# A nanobody against the strand edge of a DUF5666 protein

The surface this nanobody covers, on a DUF5666 domain-containing protein from an Acidobacteriota bacterium, is a patch of β-strands bordered by loops. It presents exposed backbone, isoleucines and threonines, acidic side chains and a proline-rich stretch.

Target sequence: MTRTLTAALVAVLTAGAAYAHHSYGAYYENQTITIEGTLETIRFANPHVIMTLRTDAQQLYTLEWQNLVQLRHGNVGPTTLKAGDRIVVIGSPPRDPSSHMITLLREISRPSDGWRWRRTTRQ

Starting nanobody: QVQLVESGGGLVQAGGSLRLSCAVSGRTVSNFAMGWFRQAPGKEREFVAGILRTSGTPYVADSAKGRFTISRDNAKNSVYLQMDSLKPEDTALYYCAALKDNIIINSRLADYVAYWGQGTQVTVSS

A model of the two together, with the target as the first chain:
């Protein structure tokens, strides 16, 4: 009985810590990876637009984009990307690669029609 | 067993050119996103250039843009790095890498590399 309660408490605390991964400290902020895959889901909402991307190796990555205000200034709306789009994404990798989370996106491109988005600080 | 063998390194004057080759054996080169990395003495290994598996889209580090070109030859099961306008700062041991998934990394994160070559030395004299 006591071991079961202890296990449940530990699982809850561990799950809570996992959900705090929105901190950029969980990422190599000054490094990038480039990944190509098929967009599966997109949740176009604050505080960040969240996408899932499936690679050819069938690995699912979670991509954390900008908030809605930032994206609207970049001419990105809720229909700009859709499930089934093949895209190439540049962003910062996680310190724990098993999390499959990518943030601080710098560029997204869709080769099929040449559509491209870049972070506003490019020169 | 997958093996990557680099060649084409050597001594060259500043402003000169070299072409590095990476021969892949054991698997087809098109099964991987491929990359070139380099390590200068006393420095961490850094990304130089990569080529995506499926699209073949190349990416080149900012320090090498306009000077280096990555290419792939599926018939020869090889990847190449054409290095032009070489500078003394390009002096390093150059490694070929086969990357996990369809990912090009801008770092030497070992968790994204499936196989490394042994490296070929490039020395650029002023």
């Amino acid at each position: 009985m006591t071991r079961t309660l202890t296990a449940a408490l530990v699982a809850v605390l561990t799950a809570g810590a996992a959900y705090a991964h929105h901190s950029y400290g969980a990422y190599y902020e000054n490094q990038t990876i480039t990944i190509e895959g098929t967009l599966e889901t997109i949740r176009f909402a604050n505080p960040h637009v969240i996408m899932t991307l499936r690679t050819d190796a069938q690995q699912l990555y979670t991509l954390e984009w900008q908030n809605l205000v930032q994206l609207r200034h970049g001419n990105v709306g809720p229909t700009t990307l859709k499930a089934g789009d093949r895209i190439v994404v540049i962003g910062s990798p996680p310190r724990d690669p098993s999390s499959h989370m990518i943030t601080l996106l710098r560029e997204i491109s869709r080769p099929s029609d040449g559509w491209r988005w870049r972070r506003t600080t490019r020169q | 067993q997958v093996q990557l063998v680099e060649s084409g390194g050597g001594l060259v004057q500043a402003g000169g050119s070299l072409r590095l080759s990476c021969a892949v054996s054991g698997r087809t080169v098109s099964n991987f996103a491929m990359g070139w990395f380099r390590q200068a003495p006393g420095k961490e290994r850094e990304f130089v250039a990569g080529i995506l598996r499926t699209s073949g889209t190349p990416y080149v580090a900012d320090s090498a843009k306009g000077r280096f070109t990555i290419s792939r030859d599926n018939a020869k099961n090889s990847v190449y790095l054409q290095m032009d306008s070489l500078k003394p700062e390009d002096t390093a041991l150059y490694y070929c890498a086969a990357l996990k998934d369809n990912i090009i990394i801008n770092s030497r994160l070992a968790d994204y590399v499936a196989y490394w070559g042994q490296g070929t030395q490039v020395t650029v004299s002023s």

None of these binders has been made or assayed, and every structure and binding effect is a prediction. Residues are numbered sequentially along each chain, without an antibody numbering scheme.

In the starting model, the binder's CDR3 loop lies along a target strand, with Asn102, Ile104 and Asn106 pairing backbone to backbone with target Glu36, Thr34 and Thr32. CDR2 sits by target Glu36, Asp56 and Val88. Each candidate is made from, and compared with, the reference: the best design so far, initially the starting nanobody. All mutations are in the binder.

## Tyrosine in place of Leu52

Tyrosine in place of Leu52, in CDR2, is predicted to impair binding. Leucine rests against target Glu36 and Val88, where a larger, rigid ring may not fit. The candidate cannot be placed reliably on the target, so its own contacts are unknown.

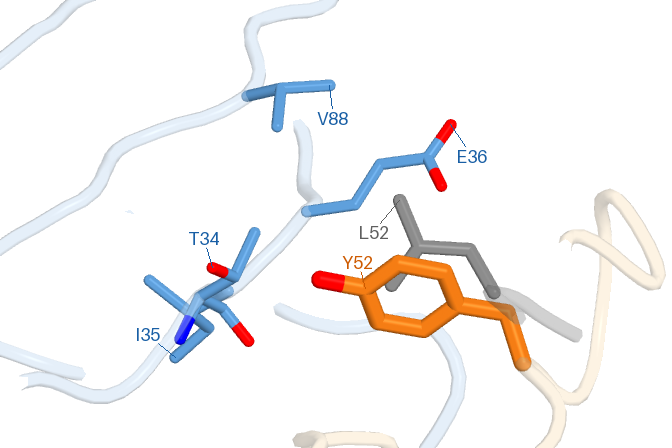
Tyrosine in place of Leu52 near target Glu36 and Val88, with the old side chain gray, the new one orange and target residues blue. Each close-up shows one of several predicted models, with close polar atoms joined by dashes; some don't hold up in repeat predictions, and the text doesn't count them.

## Methionine in place of Tyr112

With methionine in place of Tyr112, in CDR3, the ranking hardly moves. Tyrosine lies against target Pro93 and Pro97, whereas methionine finds no lasting partner. Binder Asp111 also leaves Pro97, but binder Asp101 and Asn102 gain hydrogen bonds to target Ala57 and Asp56, which may compensate. The reference keeps tyrosine.

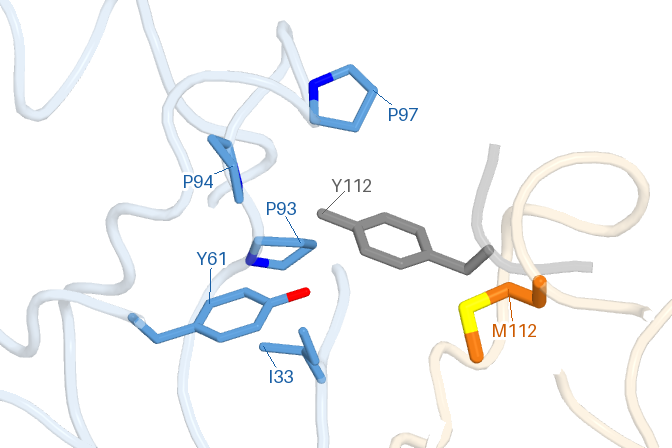
Methionine in place of Tyr112, with target Pro93, Pro94 and Pro97.

## Leucine in place of Asn106

Leucine in place of Asn106, in CDR3, comes out behind in the prediction. Asparagine packs against target Thr32 and hydrogen-bonds to it beyond their backbone pairing. Leucine is similar in size but has no polar group, which may be why no dependable binding geometry emerges.

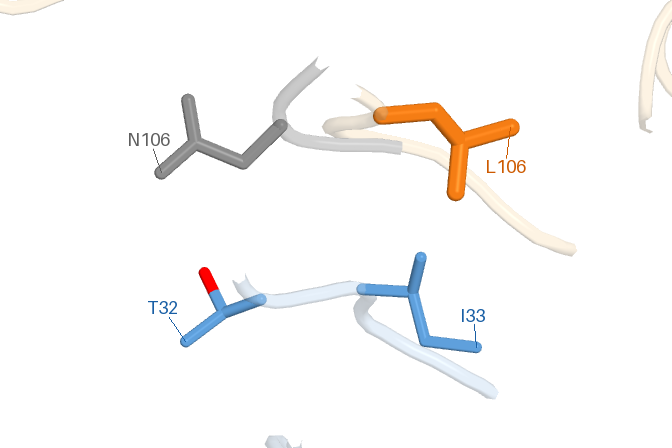
Leucine in place of Asn106, beside target Thr32 and Ile33.

## Serine in place of Leu52

Serine in place of Leu52 gives a poorer predicted binder. The arrangement of the complex is uncertain, but a short polar side chain probably cannot reproduce leucine's cover of target Val88 and the carbon stem of target Glu36.

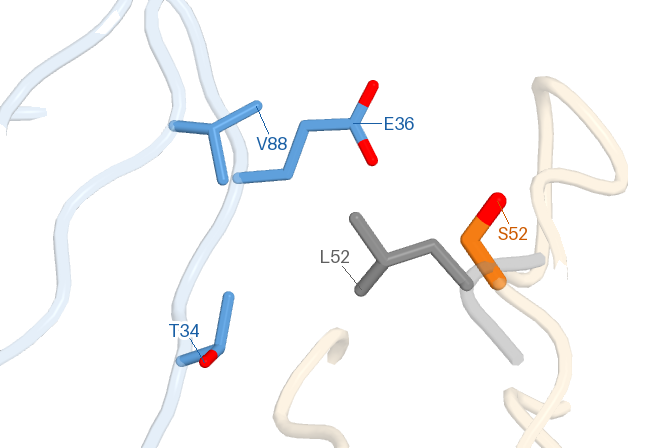
Serine in place of Leu52, with target Thr34, Glu36 and Val88.

## Arginine in place of Leu52

Arginine in place of Leu52 ranks worse. A salt bridge to target Glu36 is chemically conceivable, yet the model offers no trustworthy complex. With aromatic, small polar and cationic replacements all behind, the site appears to prefer a medium-sized aliphatic group, and leucine stays.

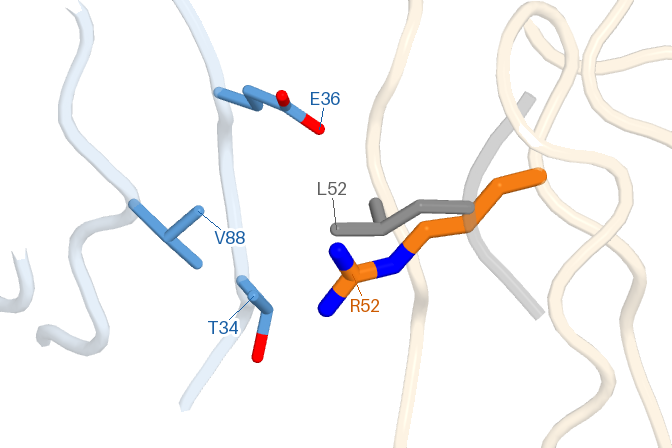
Arginine in place of Leu52, near target Thr34, Glu36 and Val88.

## Isoleucine in place of Arg53

The predicted effect of isoleucine in place of Arg53, in CDR2, is neutral. Arginine's salt bridge with target Asp56 gives way to a glancing contact, while binder Asn102 gains a hydrogen bond to that aspartate. The ion pair seems dispensable, perhaps because stripping water from both charges offsets their attraction. The reference is unchanged.

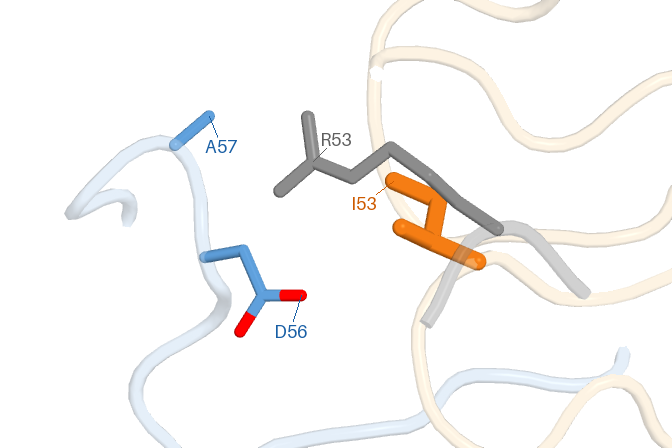
Isoleucine in place of Arg53, beside target Asp56 and Ala57.

## Tryptophan in place of Asp101

For tryptophan in place of Asp101, in CDR3, the predicted effect is negative. Aspartate sits against target Thr55 and hydrogen-bonds to it. The bulky indole plausibly forfeits that bond and crowds the neighboring target loop, although the candidate's placement is too doubtful to confirm this.

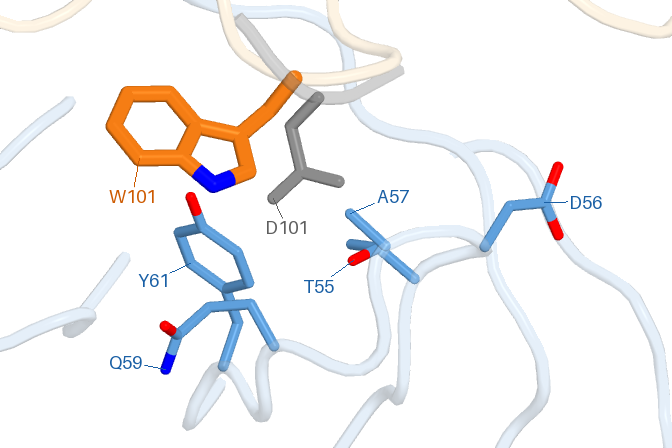
Tryptophan in place of Asp101, overlaid on the earlier design's pose near target Thr55, Asp56 and Ala57.

## Serine in place of Ile104

Serine in place of Ile104, in CDR3, is predicted to impair binding. Isoleucine pairs with target Thr34 through backbone atoms that serine also has, so the contacts do not explain why the complex becomes ill-defined. A β-branched side chain may help keep this segment extended.

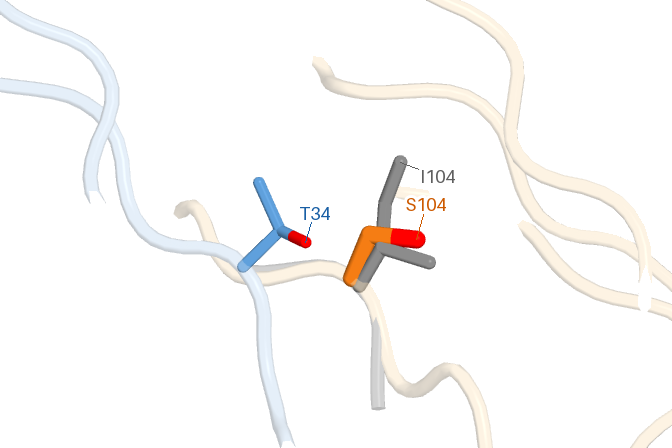
Serine in place of Ile104, opposite target Thr34.

## Glycine in place of Ser107

Glycine in place of Ser107, in CDR3, is predicted to improve binding. Serine packs against target Gln31 and hydrogen-bonds to it. Glycine only grazes Gln31, but the backbone of binder Arg108 now bonds to it, while binder Tyr112 loses contact with target Pro97. Glycine's conformational freedom may let the loop present its backbone more favorably. This candidate becomes the reference.

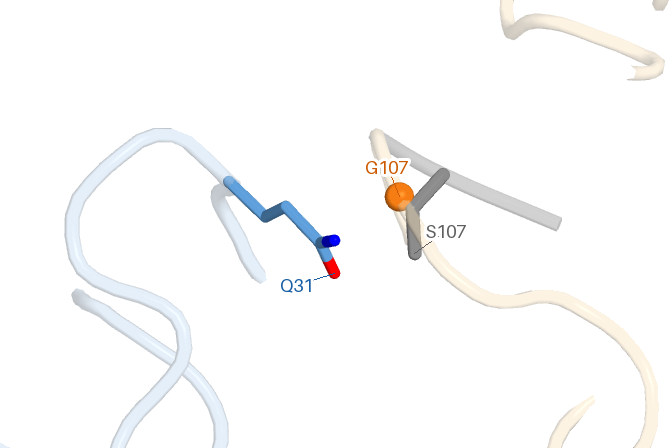
Glycine in place of Ser107, beside target Gln31.

## Tyrosine in place of Asn106

Tyrosine in place of Asn106 ranks worse. It preserves the backbone pairing with target Thr32, adds packing against target Thr32 and Ile33, and hydrogen-bonds to target Thr34. Contacts also appear elsewhere, but the bond from binder Arg108 to target Gln31 disappears, and binder Tyr59 and Ile105 leave target Ile90 and Pro93. The ring may gain its local contacts by shifting the rest of the interface.

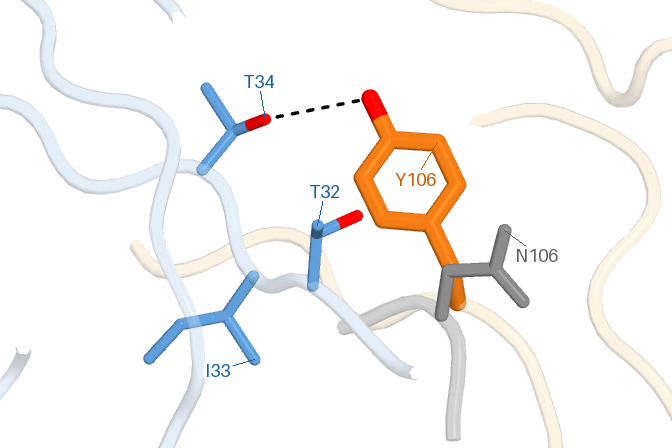
Tyrosine in place of Asn106, along target Thr32, Ile33 and Thr34.

## Tyrosine in place of Arg53

With tyrosine in place of Arg53, the candidate comes out far ahead in the prediction. Arginine forms a salt bridge with target Asp56 but also lies near the positive charge of target Arg86. Tyrosine packs against Asp56, and binder Thr54 gains packing with target Glu36 and Arg86 and a hydrogen bond to the latter. Relief of repulsion may contribute, but uncharged isoleucine brings no gain in the starting design, so the ring's fit probably matters too. Tyr53 joins Gly107 in the reference.

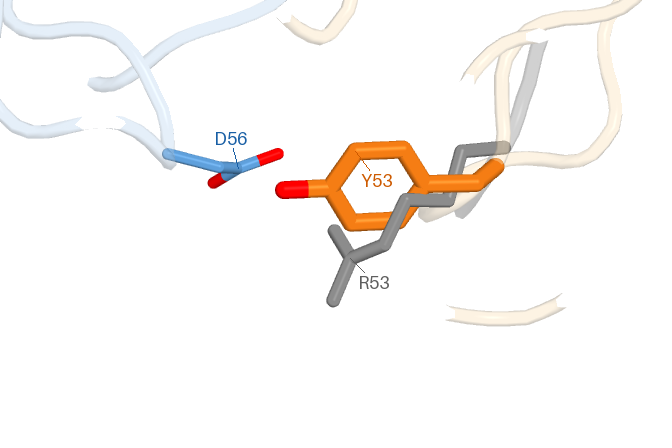
Tyrosine in place of Arg53, beside target Asp56.

## Arginine in place of Ser55, phenylalanine in place of Tyr59

Arginine in place of Ser55 and phenylalanine in place of Tyr59, both in CDR2, make a much poorer predicted binder. Ser55 hydrogen-bonds to target Glu36 through backbone and side chain, while Tyr59 only brushes target Thr34. No credible complex is obtained. Disruption at Glu36 is a plausible cause, but neither mutation is tested alone.

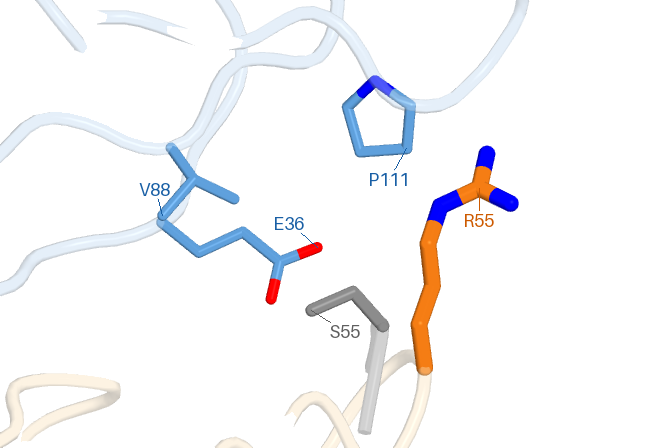
Arginine in place of Ser55, with target Glu36, Val88 and Pro111.

## Proline in place of Asp101, isoleucine in place of Leu109

Combining proline in place of Asp101 with isoleucine in place of Leu109, in CDR3, has a strongly negative predicted effect. In the reference, Asp101 packs against and hydrogen-bonds to target Thr55 and Ala57, while Leu109 has no consistent partner. The candidate's position is unresolved. Proline, which removes the carboxylate and constrains the backbone, is the likelier cause, though the mutations cannot be separated.

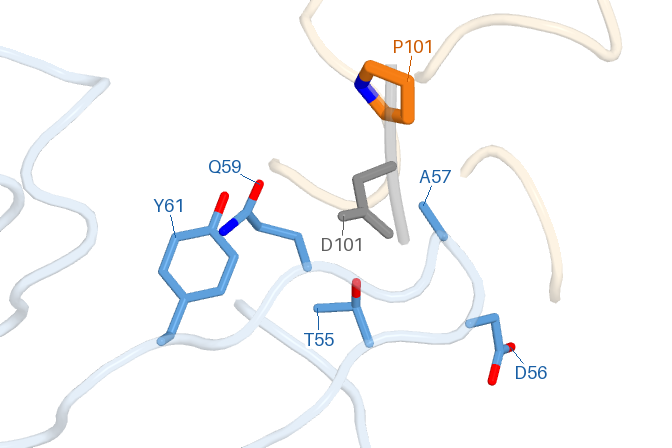
Proline in place of Asp101, near target Thr55, Asp56 and Ala57.

## Tyrosine in place of Ser55, leucine in place of Ile103

Tyrosine in place of Ser55, together with leucine in place of Ile103, gives a better predicted binder. Tyr55 trades serine's hydrogen bonds to target Glu36 for packing against target Glu36 and Pro111. In CDR3, Leu103 keeps contact with target Ile33 and Ile35 but not target Tyr61. Binder Thr54 switches a hydrogen bond from target Asp56 to Glu36, and binder Tyr53 gains one to Asp56, so both acids retain polar partners. The mutations enter the reference as a pair, their separate shares unknown.

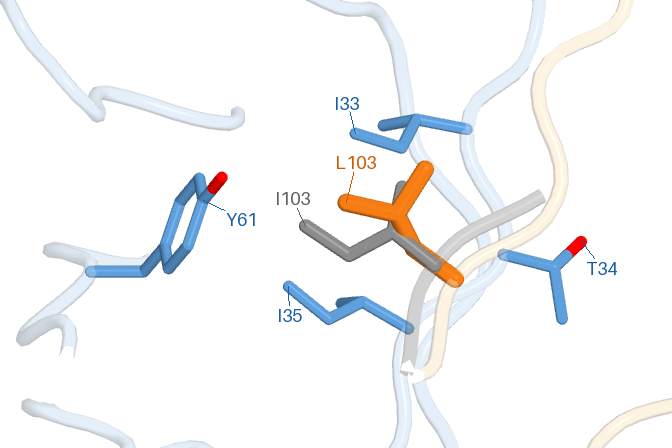
Leucine in place of Ile103, among target Ile33, Ile35 and Tyr61.

## Arginine in place of Tyr53, serine in place of Tyr55

Restoring arginine in place of Tyr53 and serine in place of Tyr55 leaves the ranking about level. The salt bridge to target Asp56 and serine's hydrogen bonds to target Glu36 return. With Leu103 present, the polar and aromatic versions of CDR2 thus appear comparable. This suggests that the leucine contributes and that the advantage of Tyr53 depends on its context. The reference retains both tyrosines.

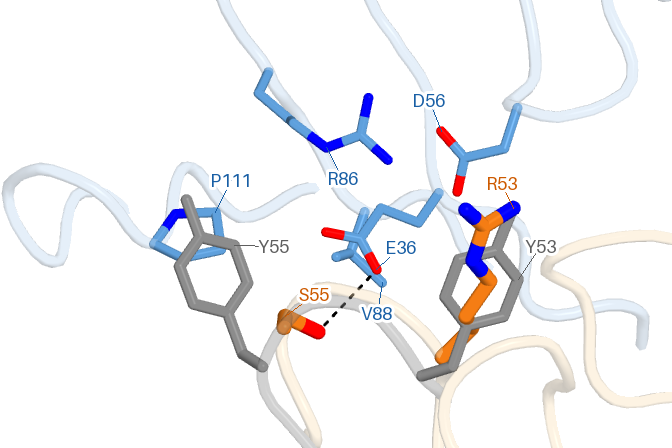
Arginine in place of Tyr53 and serine in place of Tyr55, with target Glu36, Asp56, Arg86 and Pro111.

## Serine in place of Tyr55, asparagine in place of Arg108

A candidate with serine in place of Tyr55 and asparagine in place of Arg108 ranks far worse. Ser55 hydrogen-bonds to target Glu36, but binder Thr54 loses its hold there and binder Tyr53 loses its bond to target Asp56. In CDR3, Asn108 keeps the backbone bond to target Gln31 yet lacks arginine's packing against target Tyr28. Since Ser55 is tolerated in other candidates, suspicion falls on the shorter side chain at 108, though its effect is not isolated.

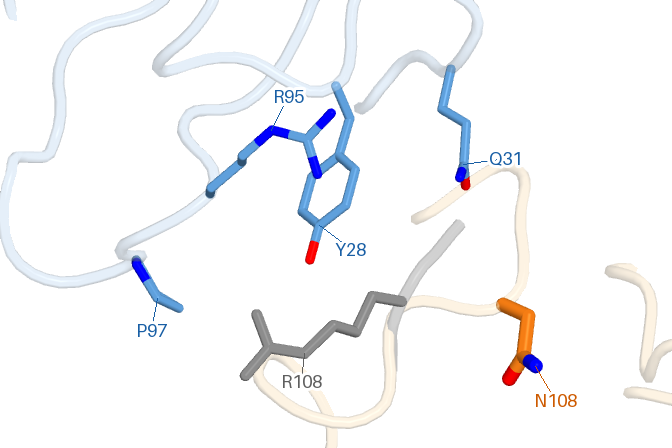
Asparagine in place of Arg108, near target Tyr28 and Gln31.

## Asparagine in place of Asp101, valine in place of Leu103

Together, asparagine in place of Asp101 and valine in place of Leu103 are predicted to impair binding severely. The first removes a charge beside target Thr55 and Ala57, and the second shortens the reach toward target Ile33 and Ile35. Both look conservative, yet the model settles on no clear complex, and either or both could be responsible.

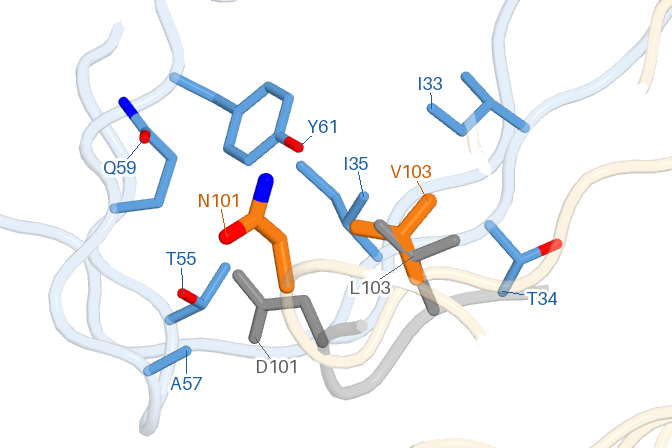
Asparagine in place of Asp101 and valine in place of Leu103, with target Ile33, Ile35, Thr55 and Ala57.

## Glycine in place of Asp111

Glycine in place of Asp111, in CDR3, comes out far behind in the prediction. Aspartate rests against target Pro97, and the glycine candidate has no reliable bound position. That contact hardly explains so large an effect, since the Met112 candidate loses it without penalty. Glycine may instead loosen the loop's shape.

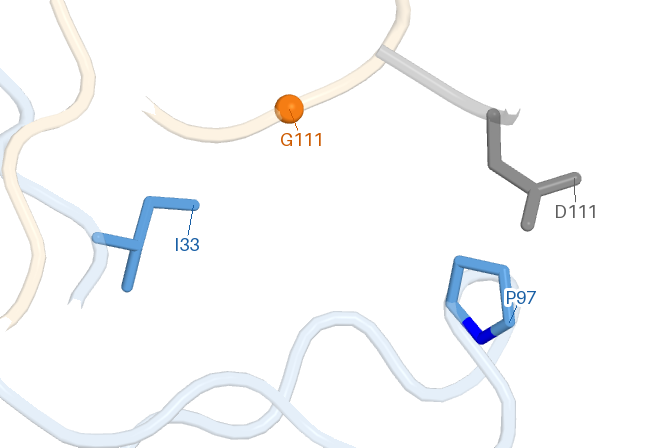
Glycine in place of Asp111, overlaid on the earlier design's pose with target Ile33 and Pro97.

## The resulting nanobody

The best design overall carries tyrosine in place of both Arg53 and Ser55, leucine in place of Ile103 and glycine in place of Ser107. It ranks far better than the starting nanobody, and its interface is predicted with confidence.

Final sequence: QVQLVESGGGLVQAGGSLRLSCAVSGRTVSNFAMGWFRQAPGKEREFVAGILYTYGTPYVADSAKGRFTISRDNAKNSVYLQMDSLKPEDTALYYCAALKDNLIINGRLADYVAYWGQGTQVTVSS

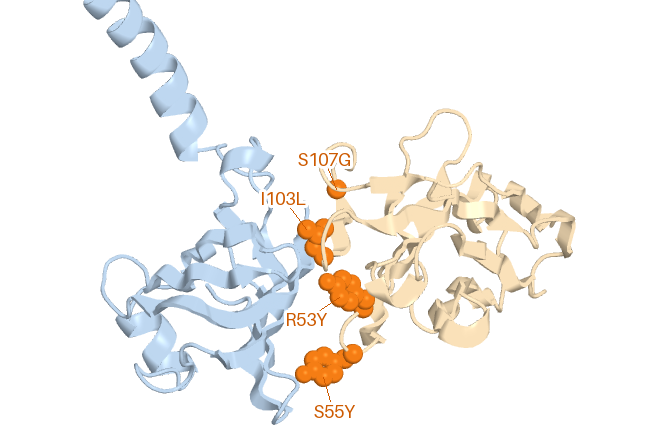
The whole final complex, with the target pale blue, the binder pale orange and the side chains that differ from the start as orange spheres.

## What this target wants from a binder

The predictions favor a CDR3 that pairs with the target strand through the backbones of binder Asn102, Ile104 and Asn106. Aliphatic side chains lie between them, with Leu103 covering target Ile33 and Ile35, and Ile105 meeting target Ile33 and Pro93. On one side of this segment, they favor binder Asp101 against target Thr55. On the other, they favor Gly107 followed by Arg108, which reaches target Tyr28 and Gln31.

In CDR2, the predictions favor leucine at 52 against target Val88, and side chains at 53 to 55 that pack against or hydrogen-bond to target Glu36 and Asp56. Tyrosines flanking Thr54 serve, as do Arg53 and Ser55 together when Leu103 is present. The ring of Tyr112, in CDR3, appears replaceable.

The changes predicted to be unfavorable are tyrosine, serine or arginine at binder position 52, tryptophan at 101, serine at 104, leucine or tyrosine at 106, and glycine at 111. Arginine at 55, proline or asparagine at 101, valine at 103 and asparagine at 108 also warrant caution, although the evidence against them comes only from paired mutations.